A binder at this site faces mixed chemistry: strands with backbone groups to hydrogen-bond, nonpolar side chains to cover, and acidic groups that are costly to bury without a partner. The target is a STAS domain-containing protein from Paracoccaceae, and the binder is an antibody Fv.

Target sequence: MVSGISLPENLDLGGASAFAEQLLGLRGENLGLDASAVQRLSGVGLEVLVAAALQWRADGKALEIIGWSEAALQALETLGASPSELFDEV

Starting design: VH: QVQLLESGGKLVKPGGSLRLSCAASGFSFDVSQDIWIRQAPGKGLEWISYIGFSEGITIYADSLMGRFTISRDNAKNSLYLQMNSLRTEDTAVYYCARREVPAGAVILGGPRLDHWGQGTLVTVSS VL: DIVMTQSPLSLPVTPGEPASISCRSSQSLLDIFGRNYLEWYLQKPGQSPQLLIYLASRRASGVPDRFSGSGSGTDFTLKISRVEAEDAGVYYCMQNYRYPYTFGGGTKVEIK

Predicted structure:
Amino acid sequence: MVSGISLPENLDLGGASAFAEQLLGLRGENLGLDASAVQRLSGVGLEVLVAAALQWRADGKALEIIGWSEAALQALETLGASPSELFDEV
Amino acid sequence: QVQLLESGGKLVKPGGSLRLSCAASGFSFDVSQDIWIRQAPGKGLEWISYIGFSEGITIYADSLMGRFTISRDNAKNSLYLQMNSLRTEDTAVYYCARREVPAGAVILGGPRLDHWGQGTLVTVSS
Amino acid sequence: DIVMTQSPLSLPVTPGEPASISCRSSQSLLDIFGRNYLEWYLQKPGQSPQLLIYLASRRASGVPDRFSGSGSGTDFTLKISRVEAEDAGVYYCMQNYRYPYTFGGGTKVEIK
């Protein structure tokens, strides 16, 4: 079974917790995330994405994040720290 | 072994419509990333559309926006390209390509084109 | 859009000799995790393309070790250590970092 959802425009303190709750409800299925609408991505938002990657891998389910907006890519660069190797493509 | 077979290519008049199919077969994982690529006669490769794990997550080359629609029927393991308002510059061999996605994979980039079909020729001419 | 520029456009090669193909991108393909989203494809005469190299330097399954990819950021190279007759065809680089995903213009390798 496959689920697909959009990342919210704001993956910051205001939006990250609600999005994390949404992800919990999608556990147990392969998941596609559309990153095209993201306007703000903070360290807390990145932590939610890292936690999702860890959880989907532990669940033995696939996760994609595609369509990264320009704003999201710039935010990742600004945050400076590489996430763990758990974001590796295999 | 995964195999991809395109079908539906034919001669169509400008302004016409055409639906291409791509049948996938073989043992595979539950999900894939699927792509249409075209190659005009004597020219290079051009990416045209992409569909992710979810059938609702689709991306198109800007030059094709609004005229082509990618879709996938996971139950039939088939990929489609609906082409409308065809123009002579759409004349090309159309390939489908697929990346199978193993369990536990996390994918951040665009698709890797592991498997390609043999192509189907679309000719748009008066 | 990320423009991919290949050189040379045509590369005649004597069998057994090395070959080198260059691909330059208009923007960096290096992500914050250290990965370069650059792929190399070969289209042999009359065939569909086949994947040779992904993530700039990793060989796809079944690809002979005479093929190697290198480079980072904006400059990438495909090398064939000893060209064989079956290596003839058109080589394309492709970036899959940002849509629209784009191919280089191709390098035709001919056996002389």

All structures are modelled, and each effect reflects a computed assessment of the interface, not a measurement. Numbering runs sequentially along each chain, without an antibody numbering scheme. Binder residues carry VH or VL; unlabelled residues belong to the target.

## Variant 1

Problem: What happens when VH V106Y puts an aromatic ring in CDR-H3?

Solution: The variant is a poorer predicted binder. VH Val106 rests against Ala53 and Leu63, whereas with tyrosine no reliable complex emerges. The ring may be too large for this nonpolar niche. The starting sequence remains the working design.

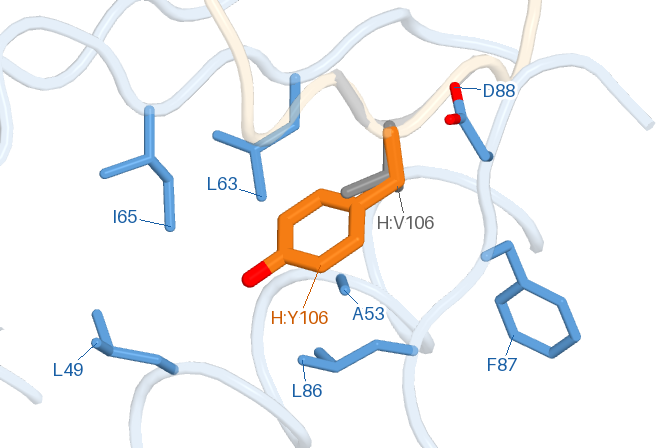
VH V106Y near Ala53 and Leu63, with the old side chain gray, the new one orange and target residues blue. The close-ups each come from a single predicted structure, whose polar contacts are dashed; the discussion ignores those that don't recur across predictions.

## Variant 2

Problem: How does VH I57N, a polar substitution in CDR-H2, fare?

Solution: Predicted binding is essentially unchanged. VH Ile57 lies against Gly32 and Ile66, and asparagine keeps only Ile66. Meanwhile VH Gly104 trades its hydrogen bond with Lys61 for one with Arg57, and VH Val106 reaches Phe87. A hydrocarbon at VH 57 seems dispensable here, but the mutation is not kept.

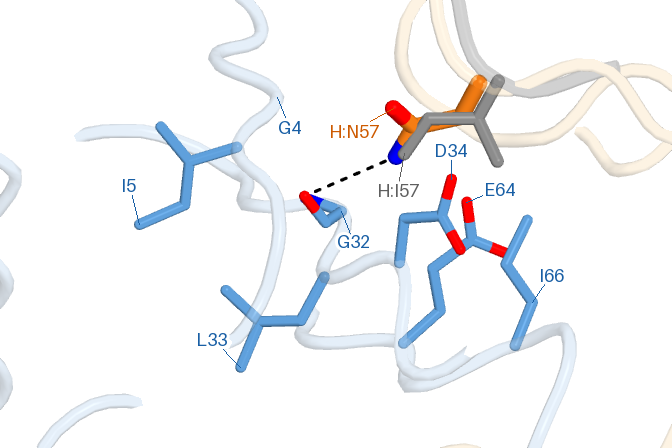
VH I57N beside Gly32 and Ile66.

## Variant 3

Problem: What follows from VH G104W in CDR-H3?

Solution: A poorer predicted binder results, and it is set aside. VH Gly104 makes a backbone hydrogen bond with Lys61; with tryptophan, the binding geometry becomes uncertain. The loop may need glycine's small size or its freedom to bend.

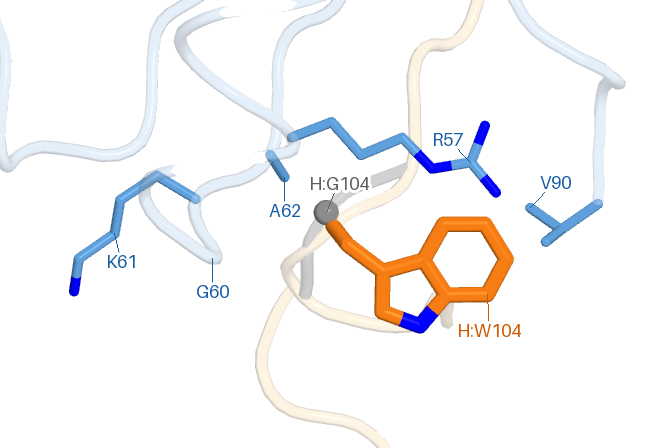
VH G104W near Arg57, Gly60 and Lys61.

## Variant 4

Problem: What do VH Y50F and VH G52D do together in CDR-H2?

Solution: They make a poorer predicted binder and are dropped. VH Tyr50 hydrogen-bonds to Glu64 and contacts Ile66, while VH Gly52 just grazes Glu64. The variant has no dependable placement. Removing the hydroxyl could deprive Glu64 of a partner, and aspartate could repel it, but the effects cannot be separated.

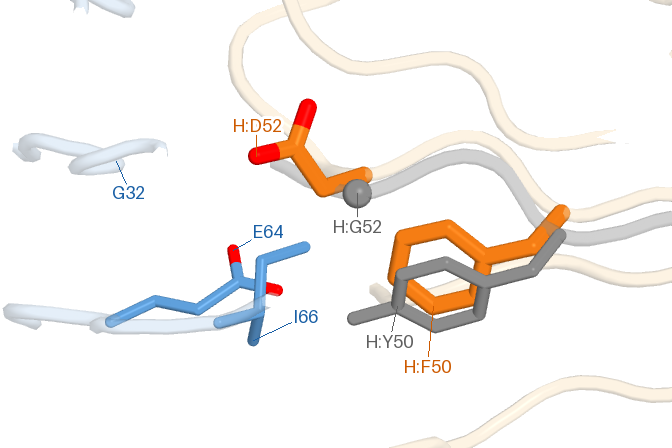
VH Y50F and VH G52D near Glu64 and Ile66.

## Variant 5

Problem: How does the design respond to VH L108F in CDR-H3 with VL R98H in CDR-L3?

Solution: It becomes a far better predicted binder, and both mutations enter the working design. VH Leu108 contacts Ile65 and Phe87, with a backbone hydrogen bond to Trp68; phenylalanine instead nestles among Trp68, Leu73 and Phe87, plausibly suiting this aromatic patch. VL Arg98 forms a salt bridge with Glu70, whereas histidine lies against Gly67 and hydrogen-bonds to its backbone.

Elsewhere, VH Thr58 gains backbone pairing with Ser3, while the VH Arg99 salt bridge to Glu89 and the VH Gly104 bond to Lys61 disappear. Neither mutation can take sole credit.

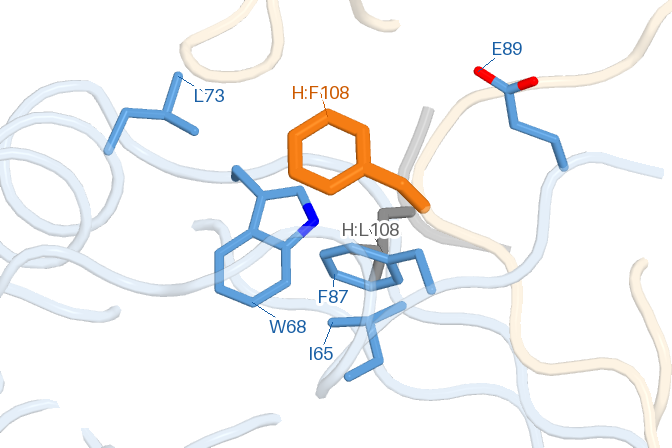
VH L108F among Trp68, Leu73 and Phe87.

## Variant 6

Problem: What comes of combining VH I57T with VH G109N in CDR-H3?

Solution: This is a much poorer predicted binder, so neither stays. VH Ile57 now covers Gly32, Leu33, Asp34 and Ile66; threonine offers only a hydrogen bond to the Gly32 backbone. VH 109 remains at the fringe of Ile66, and VL His98 loses its hydrogen bond. Since asparagine is tolerated at VH 57 in Variant 2, replacing the glycine may account for part of the loss.

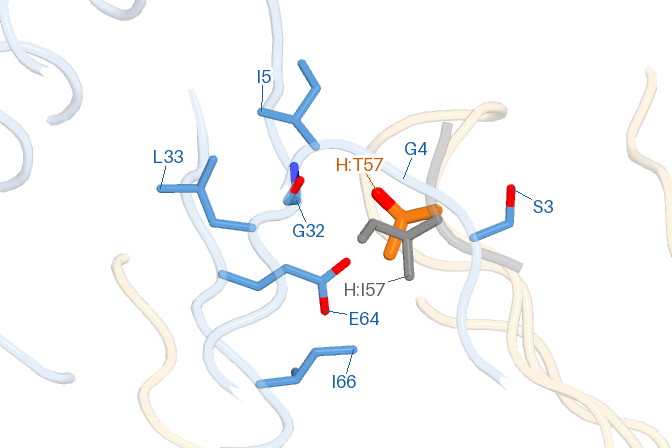
VH I57T near Gly32, Leu33 and Ile66.

## Variant 7

Problem: What is the effect of VH G56N in CDR-H2 plus VL Y101D in CDR-L3?

Solution: The pair gives a far poorer predicted binder and is discarded. VH Gly56 skims Ser3 and Gly4, and VL Tyr101 skims Ile66; neither replacement holds a lasting contact. VL His98 also leaves Gly67. Such faint original contacts hardly explain the drop, so altered loop shape is a possibility.

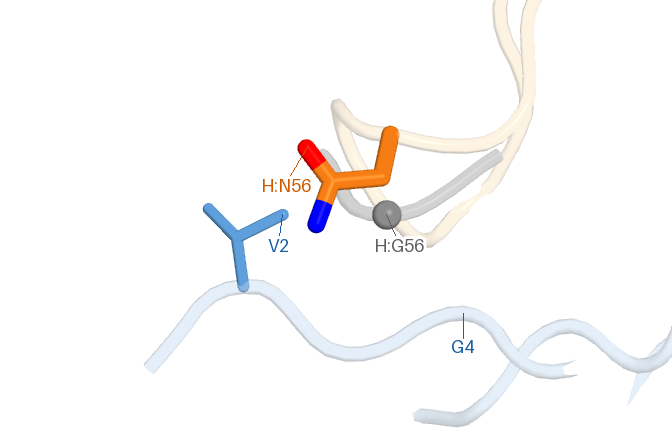
VH G56N near Val2 and Gly4.

## Variant 8

Problem: What does a hydroxyl added to CDR-L1 by VL F33Y do?

Solution: The variant is a comparable predicted binder and is not adopted. VL Phe33 lies against Ser82, Pro83 and Phe87. Tyrosine keeps these and adds Ala81, suggesting that the shared ring does the useful work.

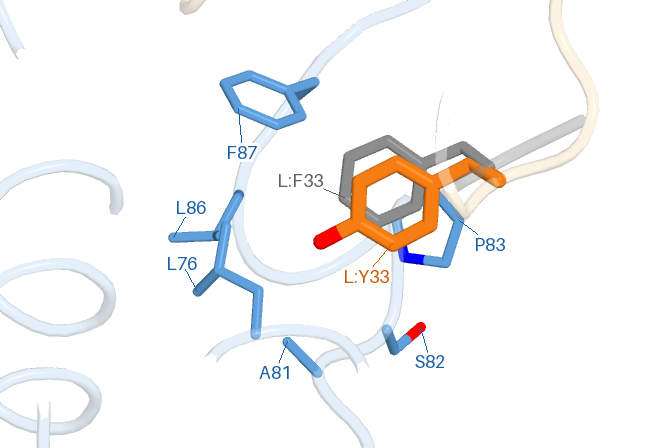
VL F33Y beside Ala81, Ser82, Pro83 and Phe87.

## Variant 9

Problem: What if VL F33Y is accompanied by VH F108P?

Solution: The result is a far poorer predicted binder, leaving the working design unchanged. VL Tyr33 sits as in Variant 8, but VH Pro108 retains only Phe87, giving up Trp68 and Leu73. The VL Arg58 salt bridge to Glu89 also goes. Because the tyrosine alone is neutral, proline is the likely cause: it covers less surface and constrains the backbone.

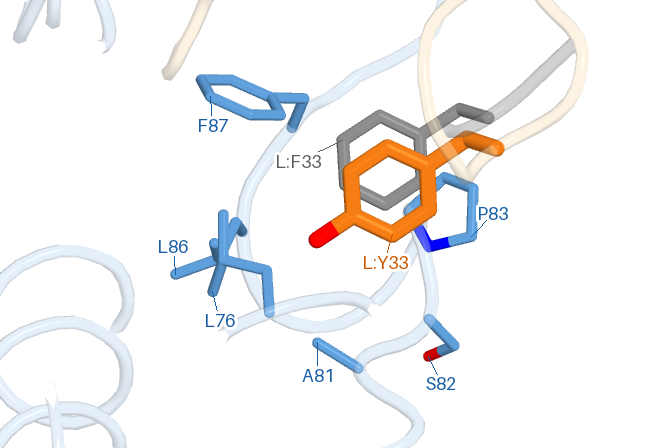
VL F33Y near Pro83 and Phe87.

## Variant 10

Problem: How do two added methyl groups, from VH V31I in CDR-H1 and VH G104A, affect the design?

Solution: Out comes a much poorer predicted binder, and both are rejected. VH Val31 contacts Asn30 and Ala62, while VH Gly104 lightly brushes Arg57, the Gly60–Ala62 stretch and Asp88. The variant cannot be placed with confidence. Together with Variant 3, this suggests a need for glycine, although the isoleucine may contribute.

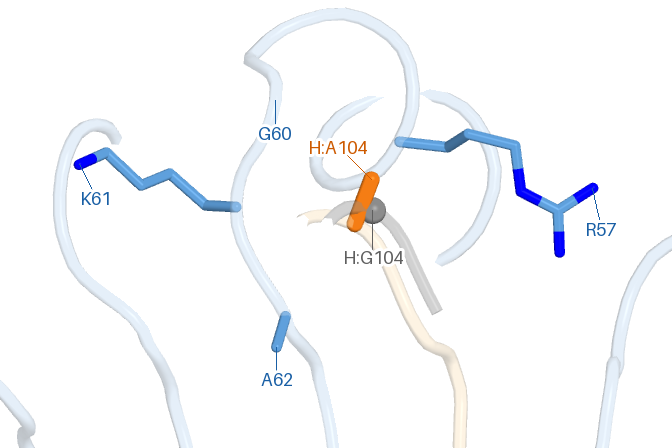
VH G104A near Arg57, Gly60, Lys61 and Ala62.

## Variant 11

Problem: What happens with tryptophans in both CDR3 loops, VH F108W and VL Y99W?

Solution: The variant is a far poorer predicted binder and is not retained. VH Trp108 keeps Trp68 and Phe87 and exchanges Leu73 for Ile65 and Leu76. VL Tyr99 contacts Val2 and Gly67 and hydrogen-bonds to Asp34 and Ser36, but tryptophan, lacking the hydroxyl, holds none of these. The binder shifts, breaking the bonds from VH Tyr50 to Glu64 and VH Thr58 to Ser3. Either ring could drive that movement.

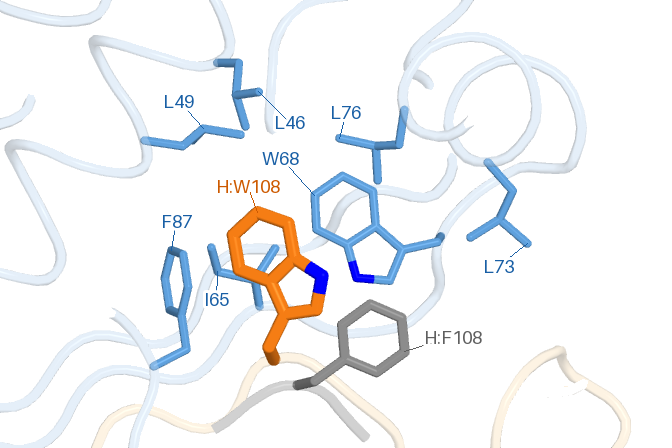
VH F108W among Ile65, Trp68, Leu76 and Phe87.

## Variant 12

Problem: Does exchanging one isomer for another with VH I57L matter?

Solution: Leucine makes a better predicted binder and joins the working design. It keeps isoleucine's contacts with Gly32 and Ile66, releases Leu33 and Asp34, and reaches Glu64. VH Ser54 gains a hydrogen bond to the Gly32 backbone, while VH Phe53 leaves Asn30. Branching farther from the backbone may let CDR-H2 settle more comfortably against the strands.

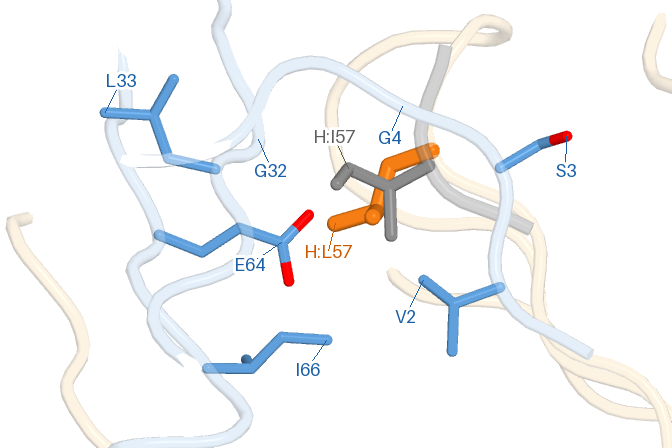
VH I57L beside Gly32, Glu64 and Ile66.

## Variant 13

Problem: How do VH G52R and VH L57S fare together?

Solution: They yield a far poorer predicted binder and are abandoned. VH Gly52 is marginally in contact with Glu64, and VH Leu57 covers Gly32, Glu64 and Ile66; the variant has no trustworthy docked arrangement. Arginine complements Glu64 in charge but may not fit, and serine is probably too short to replace leucine.

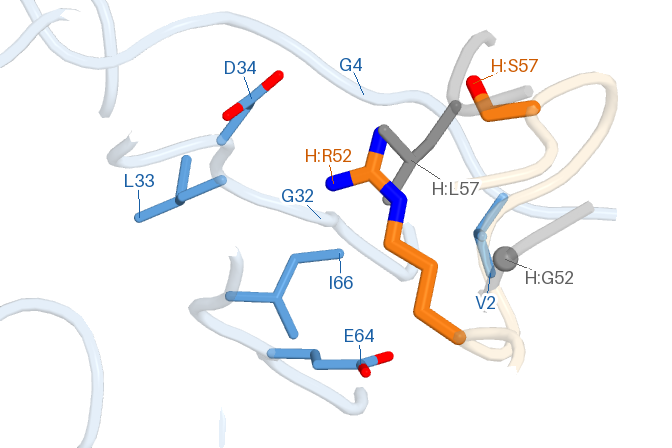
VH G52R and VH L57S near Gly32, Glu64 and Ile66.

## Variant 14

Problem: What results from VH G52Q with VL Y97F in CDR-L3?

Solution: This variant is a poorer predicted binder, so the working design stands. Unlike glycine, VH Gln52 contacts Gly32 and hydrogen-bonds to Glu64, and VL Phe97 meets Leu73 more fully than tyrosine does. However, VH Phe53 loses Leu63 and its backbone bond to Glu64, and VH Ser54 loses its bond to Gly32. Glutamine may displace its neighbours, though it is not tested alone.

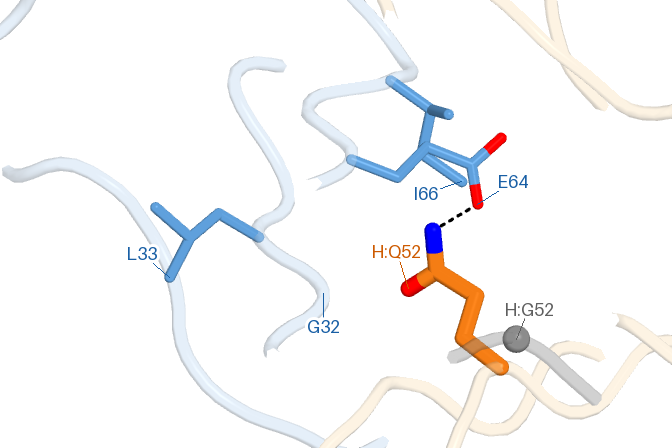
VH G52Q near Gly32, Glu64 and Ile66.

## Variant 15

Problem: What does a positive charge in CDR-H3, from VH A105K, do?

Solution: It produces a better predicted binder and is kept. Lysine preserves alanine's backbone hydrogen bond with Leu63 and extends along Asp88 and Val90. VH Gly104 regains its bond with Lys61, and VH Tyr50 again contacts Ile66. The long, cationic side chain plausibly suits the target's acidic tail, although no salt bridge appears.

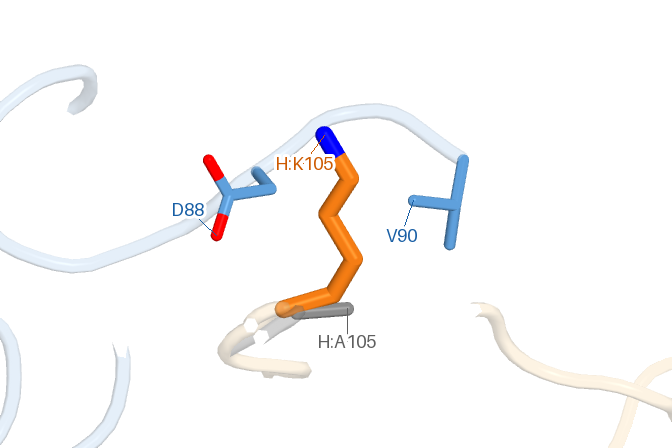
VH A105K beside Asp88 and Val90.

## What the target wants

The best design carries VH I57L, VH A105K, VH L108F and VL R98H, and is a far better predicted binder than the start.

Final design: VH: QVQLLESGGKLVKPGGSLRLSCAASGFSFDVSQDIWIRQAPGKGLEWISYIGFSEGLTIYADSLMGRFTISRDNAKNSLYLQMNSLRTEDTAVYYCARREVPAGKVIFGGPRLDHWGQGTLVTVSS VL: DIVMTQSPLSLPVTPGEPASISCRSSQSLLDIFGRNYLEWYLQKPGQSPQLLIYLASRRASGVPDRFSGSGSGTDFTLKISRVEAEDAGVYYCMQNYHYPYTFGGGTKVEIK

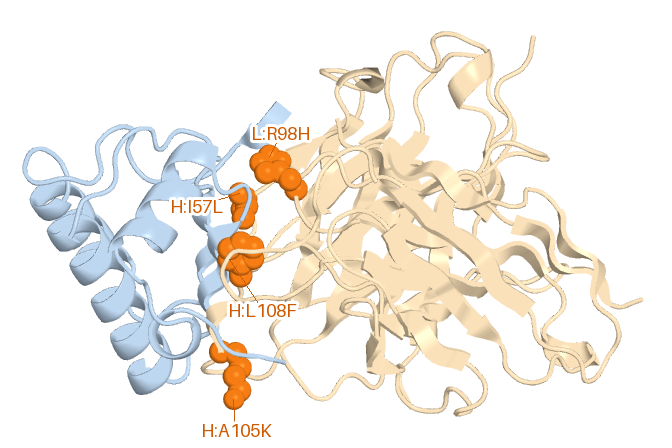
The whole final complex, with the target pale blue, the binder pale orange and side chains differing from the start as orange spheres.

The predictions favor a CDR-H3 whose backbone pairs with Lys61, Leu63 and Ile65. Along it, they prefer glycine at VH 104, lysine at VH 105, compact valine at VH 106, and phenylalanine at VH 108 against Trp68, Leu73 and Phe87.

Glu64 takes hydrogen bonds from VH Gln33, VH Tyr50 and the VH Phe53 backbone, with leucine favored nearby at VH 57. VL 33 accepts phenylalanine or tyrosine against Pro83 and Phe87. VL His98 meets Gly67, and VL Tyr99 supplies a hydroxyl near Asp34 and Ser36.

The predictions discourage bulky rings at VH 104 and VH 106, and proline at VH 108. Replacing the glycines at VH 52, VH 56 or VH 109 also looks risky, though each is tested only alongside another mutation. Above all, they disfavor new contacts that come at the expense of established hydrogen bonds to Glu64.